# Minibinder design against a Pseudomonadales diguanylate cyclase

Target, possibly a single domain of the enzyme: MLKGKLAARLCYIDIDSFKPFNDIYGYGKGDEILLGLAQILKSICDPDCDFVGHIGGDDFMLVLRSDDWHERLDKLNVQFQQLCRRLYRSEHLTANGFEAPDRDGNWRTHPLLNLSIGVLDLTSEEAPGVTAELLAEYASNNKHLAKKRQGFSVEISPLQGADSHRGHGIRVSHPHLV

Starting binder: NSSSEEEEQEEADAELFTKIGKAFLKLAKELGWSEEQLRKEIKKFIKIARKNFSDAATKKIAKAIEKQ

All structures and binding effects here are model predictions, and experiments could show otherwise.

## Candidate 1

The binder edits are Lys22 to Leu and Lys44 to Arg. Lys22 rests on target Ala132, while Lys44 lies against target Phe51 and hydrogen-bonds to the Val52 backbone.

Predicted binding is weaker, and the starting binder remains the best design so far. The complex cannot be modelled reliably, leaving the cause open.

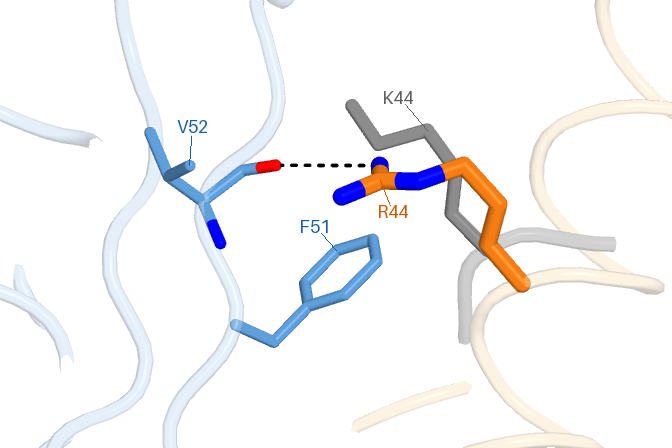
Lys44 to Arg near target Phe51 and Val52, with the old side chain gray, the new one orange and target residues blue. Only one of the repeated predictions is pictured each time, with dashes for its possible hydrogen bonds; the discussion ignores those that don't recur across predictions.

## Candidate 2

Binder Phe17 changes to His and Trp33 to Met. Phe17 touches target Leu6; Trp33 covers target His54, Ile55 and Gly56 and hydrogen-bonds to the Ile55 backbone.

The pair is expected to hurt. No dependable binding geometry emerges, though polar histidine may be a poor partner for leucine.

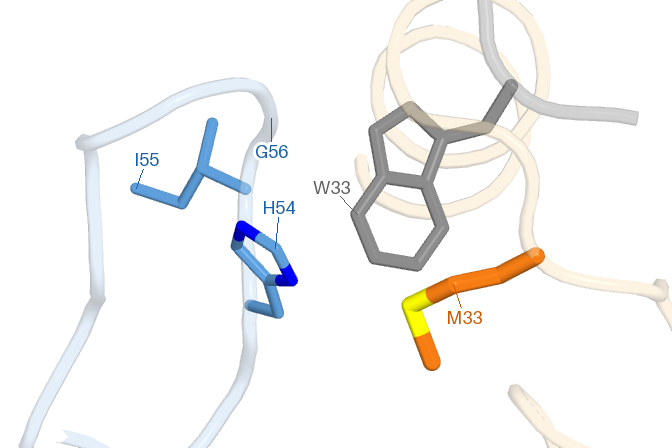
Trp33 to Met, overlaid on the earlier pose, near target His54, Ile55 and Gly56.

## Candidate 3

The edits are Leu27 to Val and Glu41 to Leu. Leu27 sits among target Tyr12, Ile55 and Ala136, while Glu41 grazes the target strand from Phe51 to His54.

Predicted binding weakens, and the binder's placement is uncertain. Valine may be too short to fill the space leucine occupies.

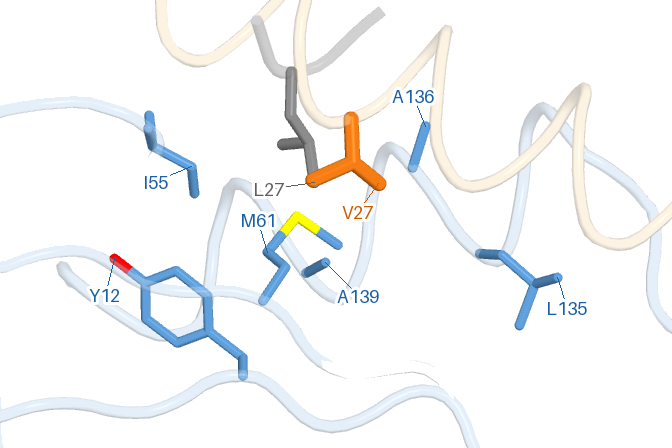
Leu27 to Val among target Tyr12, Ile55 and Ala136.

## Candidate 4

Binder Glu15 changes to Gln and Ile20 to Lys. Glu15 touches target Ala127, and Ile20 meets target Val63 and Leu122.

These edits are expected to hurt. The model finds no firm arrangement, possibly because lysine brings a charge into a hydrophobic patch.

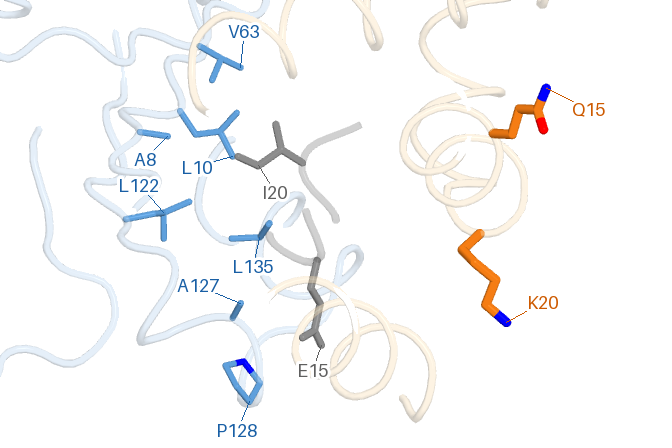
Ile20 to Lys and Glu15 to Gln, overlaid on the earlier pose, near target Val63, Leu122 and Ala127.

## Candidate 5

This candidate combines Leu27 to Asp with Leu31 to Ile. Leu27 contacts target Tyr12, Ile55 and Ala136; Leu31 contacts target Ile55 and Gly56.

The result is weaker predicted binding, with no trustworthy structure. Burying aspartate in Leu27's largely nonpolar surroundings is a plausible cost.

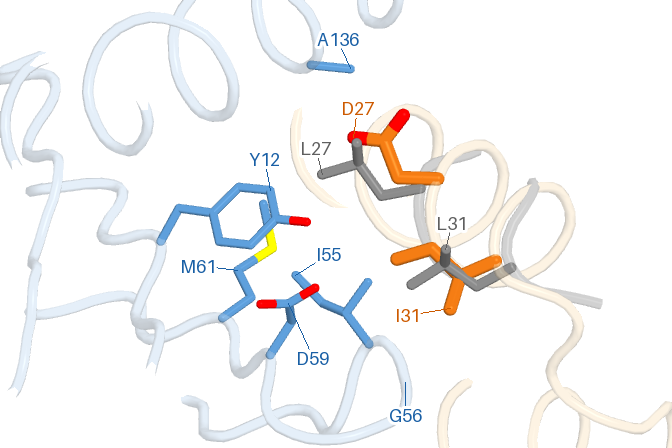
Leu27 to Asp and Leu31 to Ile, overlaid on the earlier pose, near target Tyr12, Ile55 and Gly56.

## Candidate 6

The edits are Leu16 to Lys and Phe17 to Leu. Both original residues touch target Leu6, and Leu16 also reaches target Leu122, Thr123, Ser124 and Ala127.

Together they are expected to hurt. New contacts are unresolved, but lysine probably replaces Leu16's broad hydrophobic packing poorly.

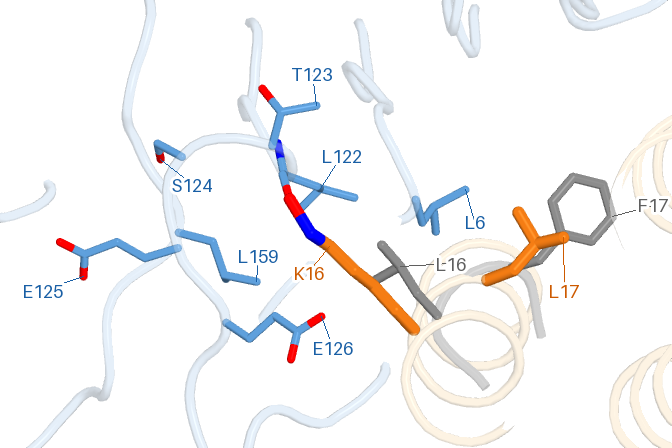
Leu16 to Lys and Phe17 to Leu near target Leu6, Leu122 and Ser124.

## Candidate 7

Binder Ala23 changes to Glu and Leu31 to Phe. Ala23 nestles against target Ala132, Leu135 and Ala136, and Leu31 against target Ile55 and Gly56.

Predicted binding is weaker, and the docking is unclear. Glutamate may be too large and polar for the close fit between helices.

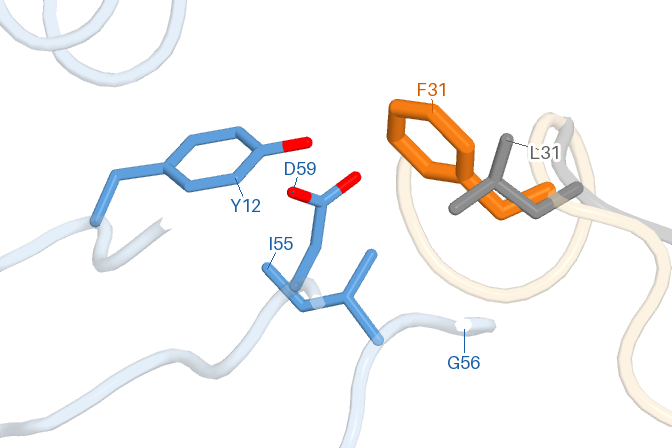
Leu31 to Phe, overlaid on the earlier pose, near target Ile55, Gly56 and Asp59.

## Candidate 8

Here the edits are Lys19 to Met and Leu31 to Trp. Lys19 hydrogen-bonds to the backbones of target Ala127 and Val130; Leu31 rests on target Ile55 and Gly56.

The combination is expected to hurt. No convincing complex forms in the model; methionine cannot donate lysine's side-chain hydrogen bonds, and tryptophan may crowd its site.

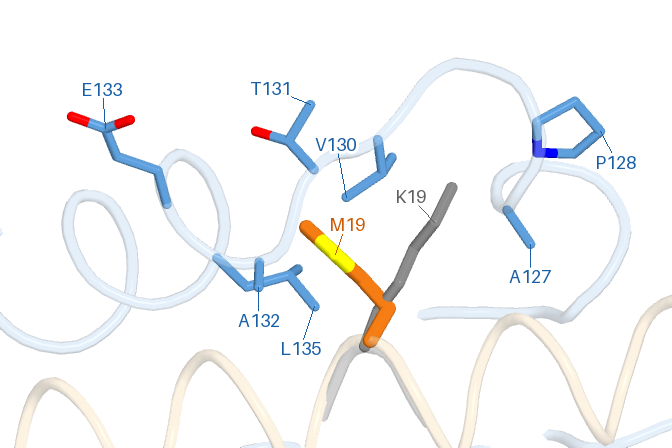
Lys19 to Met, overlaid on the earlier pose, near target Ala127 and Val130.

## Candidate 9

The edits are Asp13 to Ser, Lys19 to Arg and Phe24 to Ile. Asp13 hydrogen-bonds to target Ser124 and the Leu6 backbone, and Lys19 to the target's Ala127 and Val130 backbones. Phe24 spans target Phe51, Gly53, Ile55 and Met61.

Predicted binding drops, with no settled orientation. Shrinking Asp13 and Phe24 could sacrifice both polar anchoring and central packing.

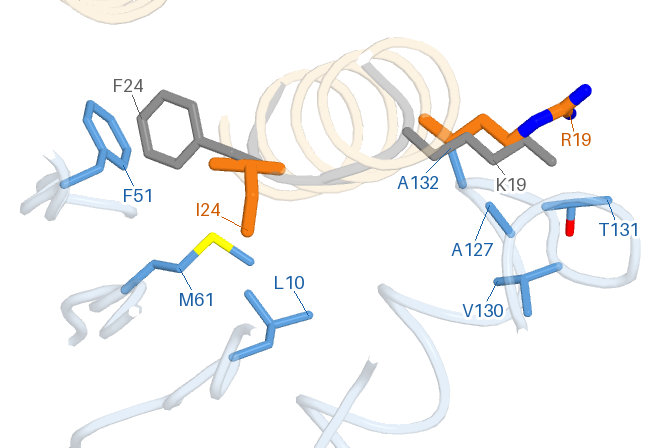
Phe24 to Ile and Lys19 to Arg, overlaid on the earlier pose, near target Phe51, Met61 and Val130.

## Candidate 10

Binder Lys44 changes to Trp and Ile48 to Arg. Lys44 contacts target Phe51 and the Val52 backbone, while Ile48 touches target Cys49.

This is expected to hurt. The interface is too uncertain to read, though both replacements may be too bulky here.

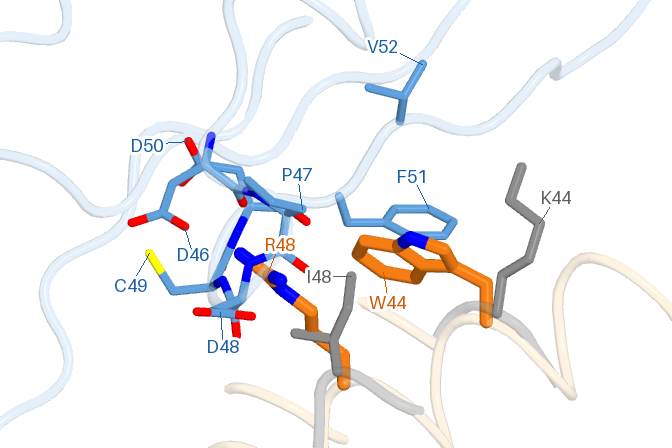
Lys44 to Trp and Ile48 to Arg, overlaid on the earlier pose, near target Cys49, Phe51 and Val52.

## Candidate 11

The edits are Glu15 to Leu, Leu27 to Glu and Ala28 to Gly. Glu15 touches target Ala127, Leu27 meets target Tyr12, Ile55 and Ala136, and Ala28 brushes that same Ile55.

Weaker binding is predicted, without a reliable structure. Position 27 again receives a charge it may not tolerate, and glycine could loosen the helix.

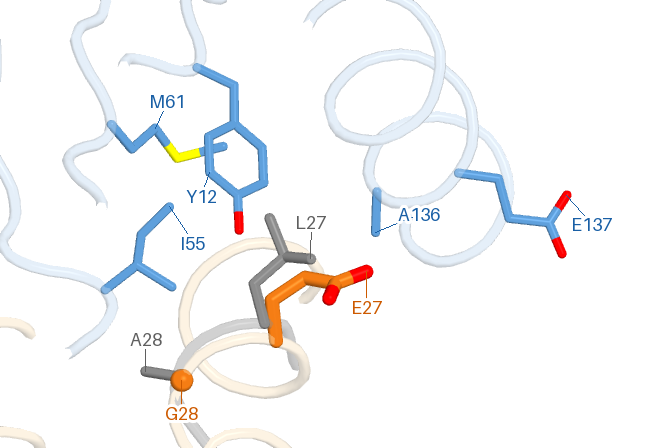
Leu27 to Glu and Ala28 to Gly, overlaid on the earlier pose, near target Tyr12, Ile55 and Ala136.

## Candidate 12

Binder Glu41 changes to Asp and Phe45 to Gln. Glu41 skims target Phe51 through His54, and Phe45 leans on target Phe51.

The edits are expected to hurt. The binding mode is unresolved, but losing contact between two aromatic rings could contribute.

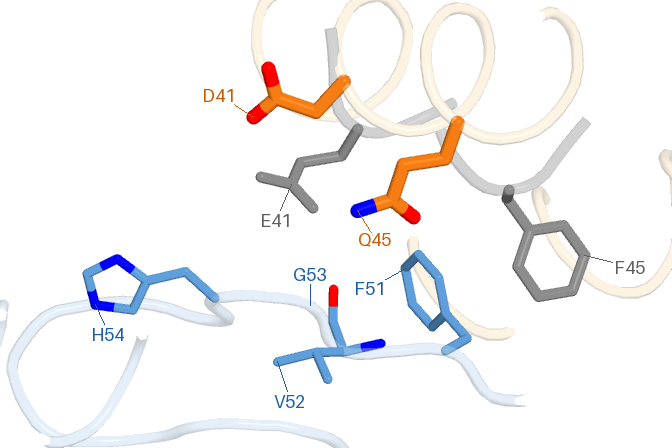
Glu41 to Asp and Phe45 to Gln, overlaid on the earlier pose, near target Phe51 through His54.

## Candidate 13

The edits are Leu31 to Glu and Trp33 to Met. Both original residues contact target Ile55 and Gly56; Trp33 also touches target His54 and hydrogen-bonds to the Ile55 backbone.

Predicted binding is much stronger, and this becomes the best design so far.

Glu31 keeps leucine's contacts but lies near target Asp59, a like charge. Met33 only grazes target His54 and Ile55, losing the hydrogen bond. These contacts do not explain the gain. Met33 also appears in candidate 2, so its effect may depend on the accompanying edit, and neither edit can be credited alone.

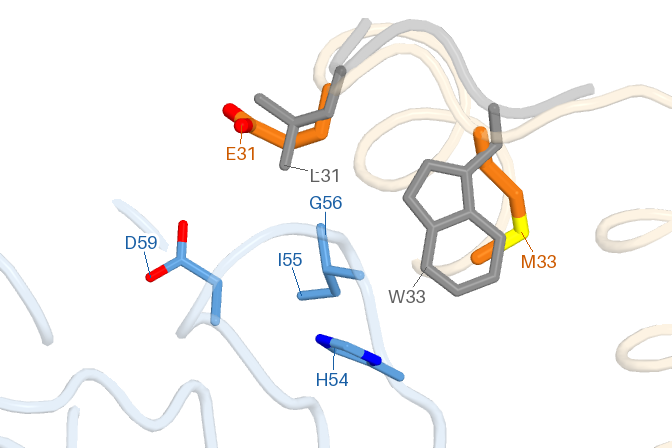
Leu31 to Glu and Trp33 to Met near target His54, Ile55, Gly56 and Asp59.

## Candidate 14

With Glu31 and Met33 carried forward, the edits are Leu27 to Phe, Glu41 to Phe and Asn52 to Glu. Leu27 contacts target Tyr12, Ile55 and Ala136, and Glu41 grazes target Phe51 through Gly53. Asn52 touches target Cys49 and hydrogen-bonds to the Asp48 backbone.

This set is expected to hurt greatly, and the model no longer places the binder reliably. Phe27 may overfill its site, while Glu52 may repel target Asp48.

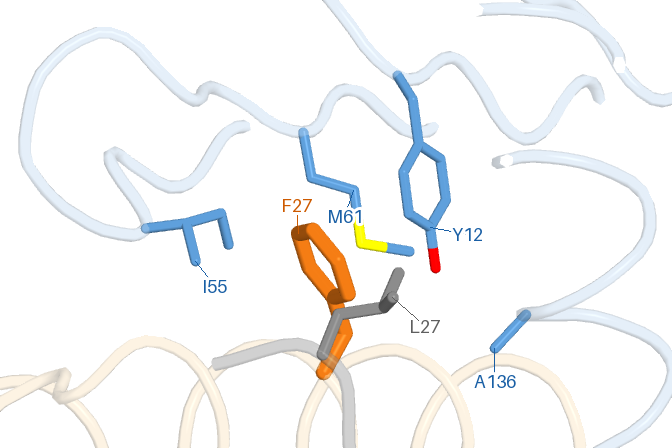
Leu27 to Phe among target Tyr12, Ile55, Met61 and Ala136.

## Candidate 15

Binder Lys19 changes to Arg, Glu31 to Asp and Phe53 to Met. Lys19 hydrogen-bonds to the target's Ala127 and Val130 backbones, Glu31 rests on target Ile55 and Gly56, and Phe53 brushes target Leu2.

Predicted binding is far weaker. Arg19 keeps those hydrogen bonds and adds one to the target's Pro128 backbone. Asp31 loses target Ile55 yet stays near Asp59, and Met53 makes no lasting contact. Binder Glu15 and Ile48 also lose target Ala127 and Phe51, respectively. The lost packing may outweigh the added bond.

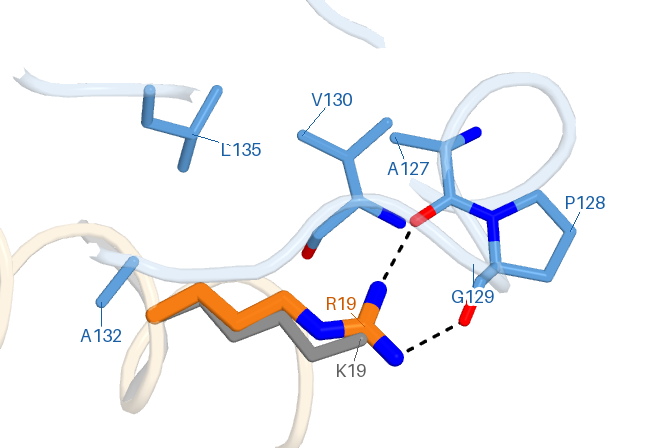
Lys19 to Arg near target Ala127, Pro128 and Val130.

## Candidate 16

The edits are Ala12 to Gln, Met33 to Tyr and Ile48 to Lys. Ala12 skims target Ser124 and Ala127, Met33 skims target His54 and Ile55, and Ile48 lies against target Cys49 and Phe51.

The trio is expected to hurt. Gln12 now rests on target Ser124, and Tyr33 covers target His54 through Gly56, hydrogen-bonding to His54. Lys48 keeps isoleucine's contacts and bonds to the target's Pro47 and Asp50 backbones. The added contacts leave the loss unexplained, although stripping water from polar groups can cost more than new bonds repay.

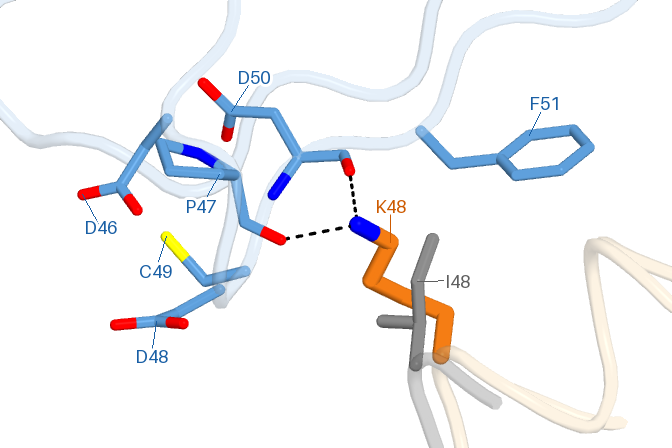
Ile48 to Lys near target Pro47, Cys49, Asp50 and Phe51.

## Candidate 17

Binder Lys19 changes to Gln, Phe45 to Tyr and Thr58 to Val. Lys19 hydrogen-bonds to the target's Ala127 and Val130 backbones, Phe45 touches target Phe51, and Thr58 has no stable target contact.

These edits are expected to help, giving a new best design so far. Gln19 shifts to lie on target Thr131 and hydrogen-bond to the Ala132 backbone. Tyr45 retains target Phe51, Val58 remains uninvolved, and binder Leu16 loses target Ala127. A neutral amide may suit this backbone site with less cost for burial, but no edit is tested alone.

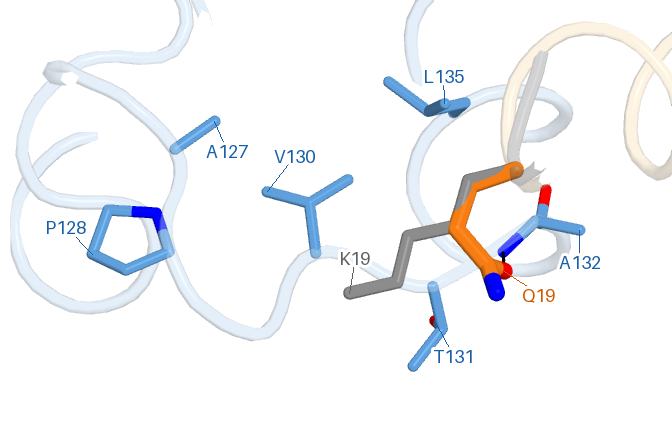
Lys19 to Gln near target Val130, Thr131 and Ala132.

## Candidate 18

With Gln19, Tyr45 and Val58 also carried forward, the edits are Leu27 to Ile and Arg39 to Lys. Leu27 contacts target Tyr12, Ile55 and Ala136, while Arg39 has no persistent target partner.

Predicted binding is essentially unchanged, so the edits are not kept. Ile27 retains leucine's contacts and adds target Met61, Lys39 stays out of the interface, and binder Asn52 loses target Cys49. Matching leucine's size and hydrophobicity probably explains the tolerance.

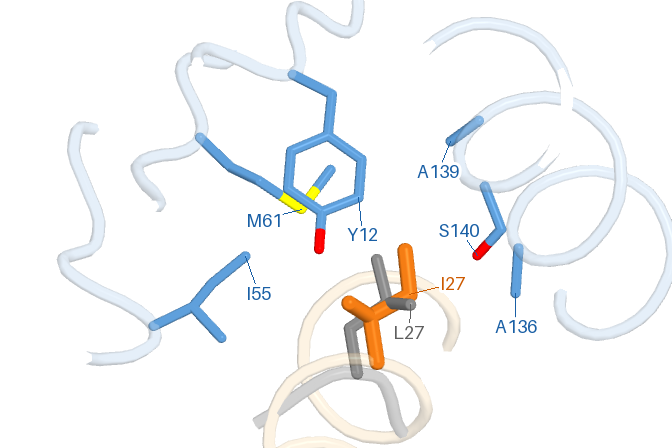
Leu27 to Ile among target Tyr12, Ile55, Met61 and Ala136.

## Overall best design

Candidate 17 carries Lys19 to Gln, Leu31 to Glu, Trp33 to Met, Phe45 to Tyr and Thr58 to Val. Its interface is confidently modelled, and its predicted binding is much stronger than the starting binder's.

Sequence: NSSSEEEEQEEADAELFTQIGKAFLKLAKEEGMSEEQLRKEIKKYIKIARKNFSDAAVKKIAKAIEKQ

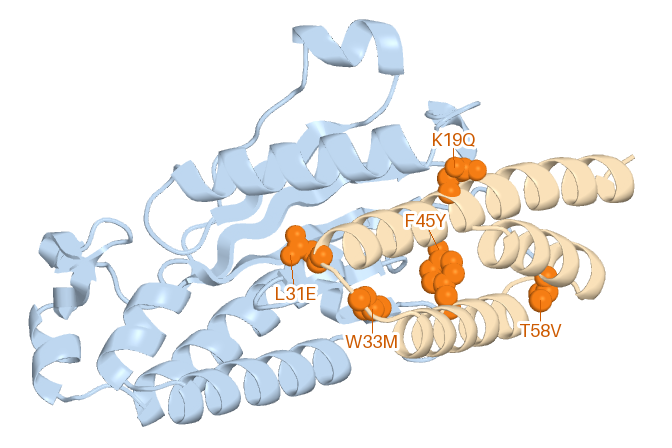
The final complex, with the target pale blue, the binder pale orange and side chains differing from the start as orange spheres.

## What this target wants from a binder

The predictions favor a hydrophobic face on the binder's first helix: Leu16 and Ile20 against target Leu122, small Ala23 against the target's Ala132 and Ala136, and Phe24 over target Phe51, Ile55 and Met61. Position 27 suits leucine or isoleucine. On the second helix, an aromatic residue at 45 and Ile48 cover target Phe51.

Polar binder residues line the edges. Gln9 and Asp13 hydrogen-bond to target Ser124, and Gln19 and Lys44 to the target backbone. Lys51 forms a salt bridge with target Asp48, and Asn52 bonds to target Asp48 and Arg65. Glu31 and Met33 are favored as a pair, for reasons that remain unclear.

Because edits always come in groups, cautions about single positions are inferences. The predictions argue against charges at binder positions 16, 20, 23, 27 and 48, against shrinking or enlarging residue 27, and against assuming that extra hydrogen bonds improve a design.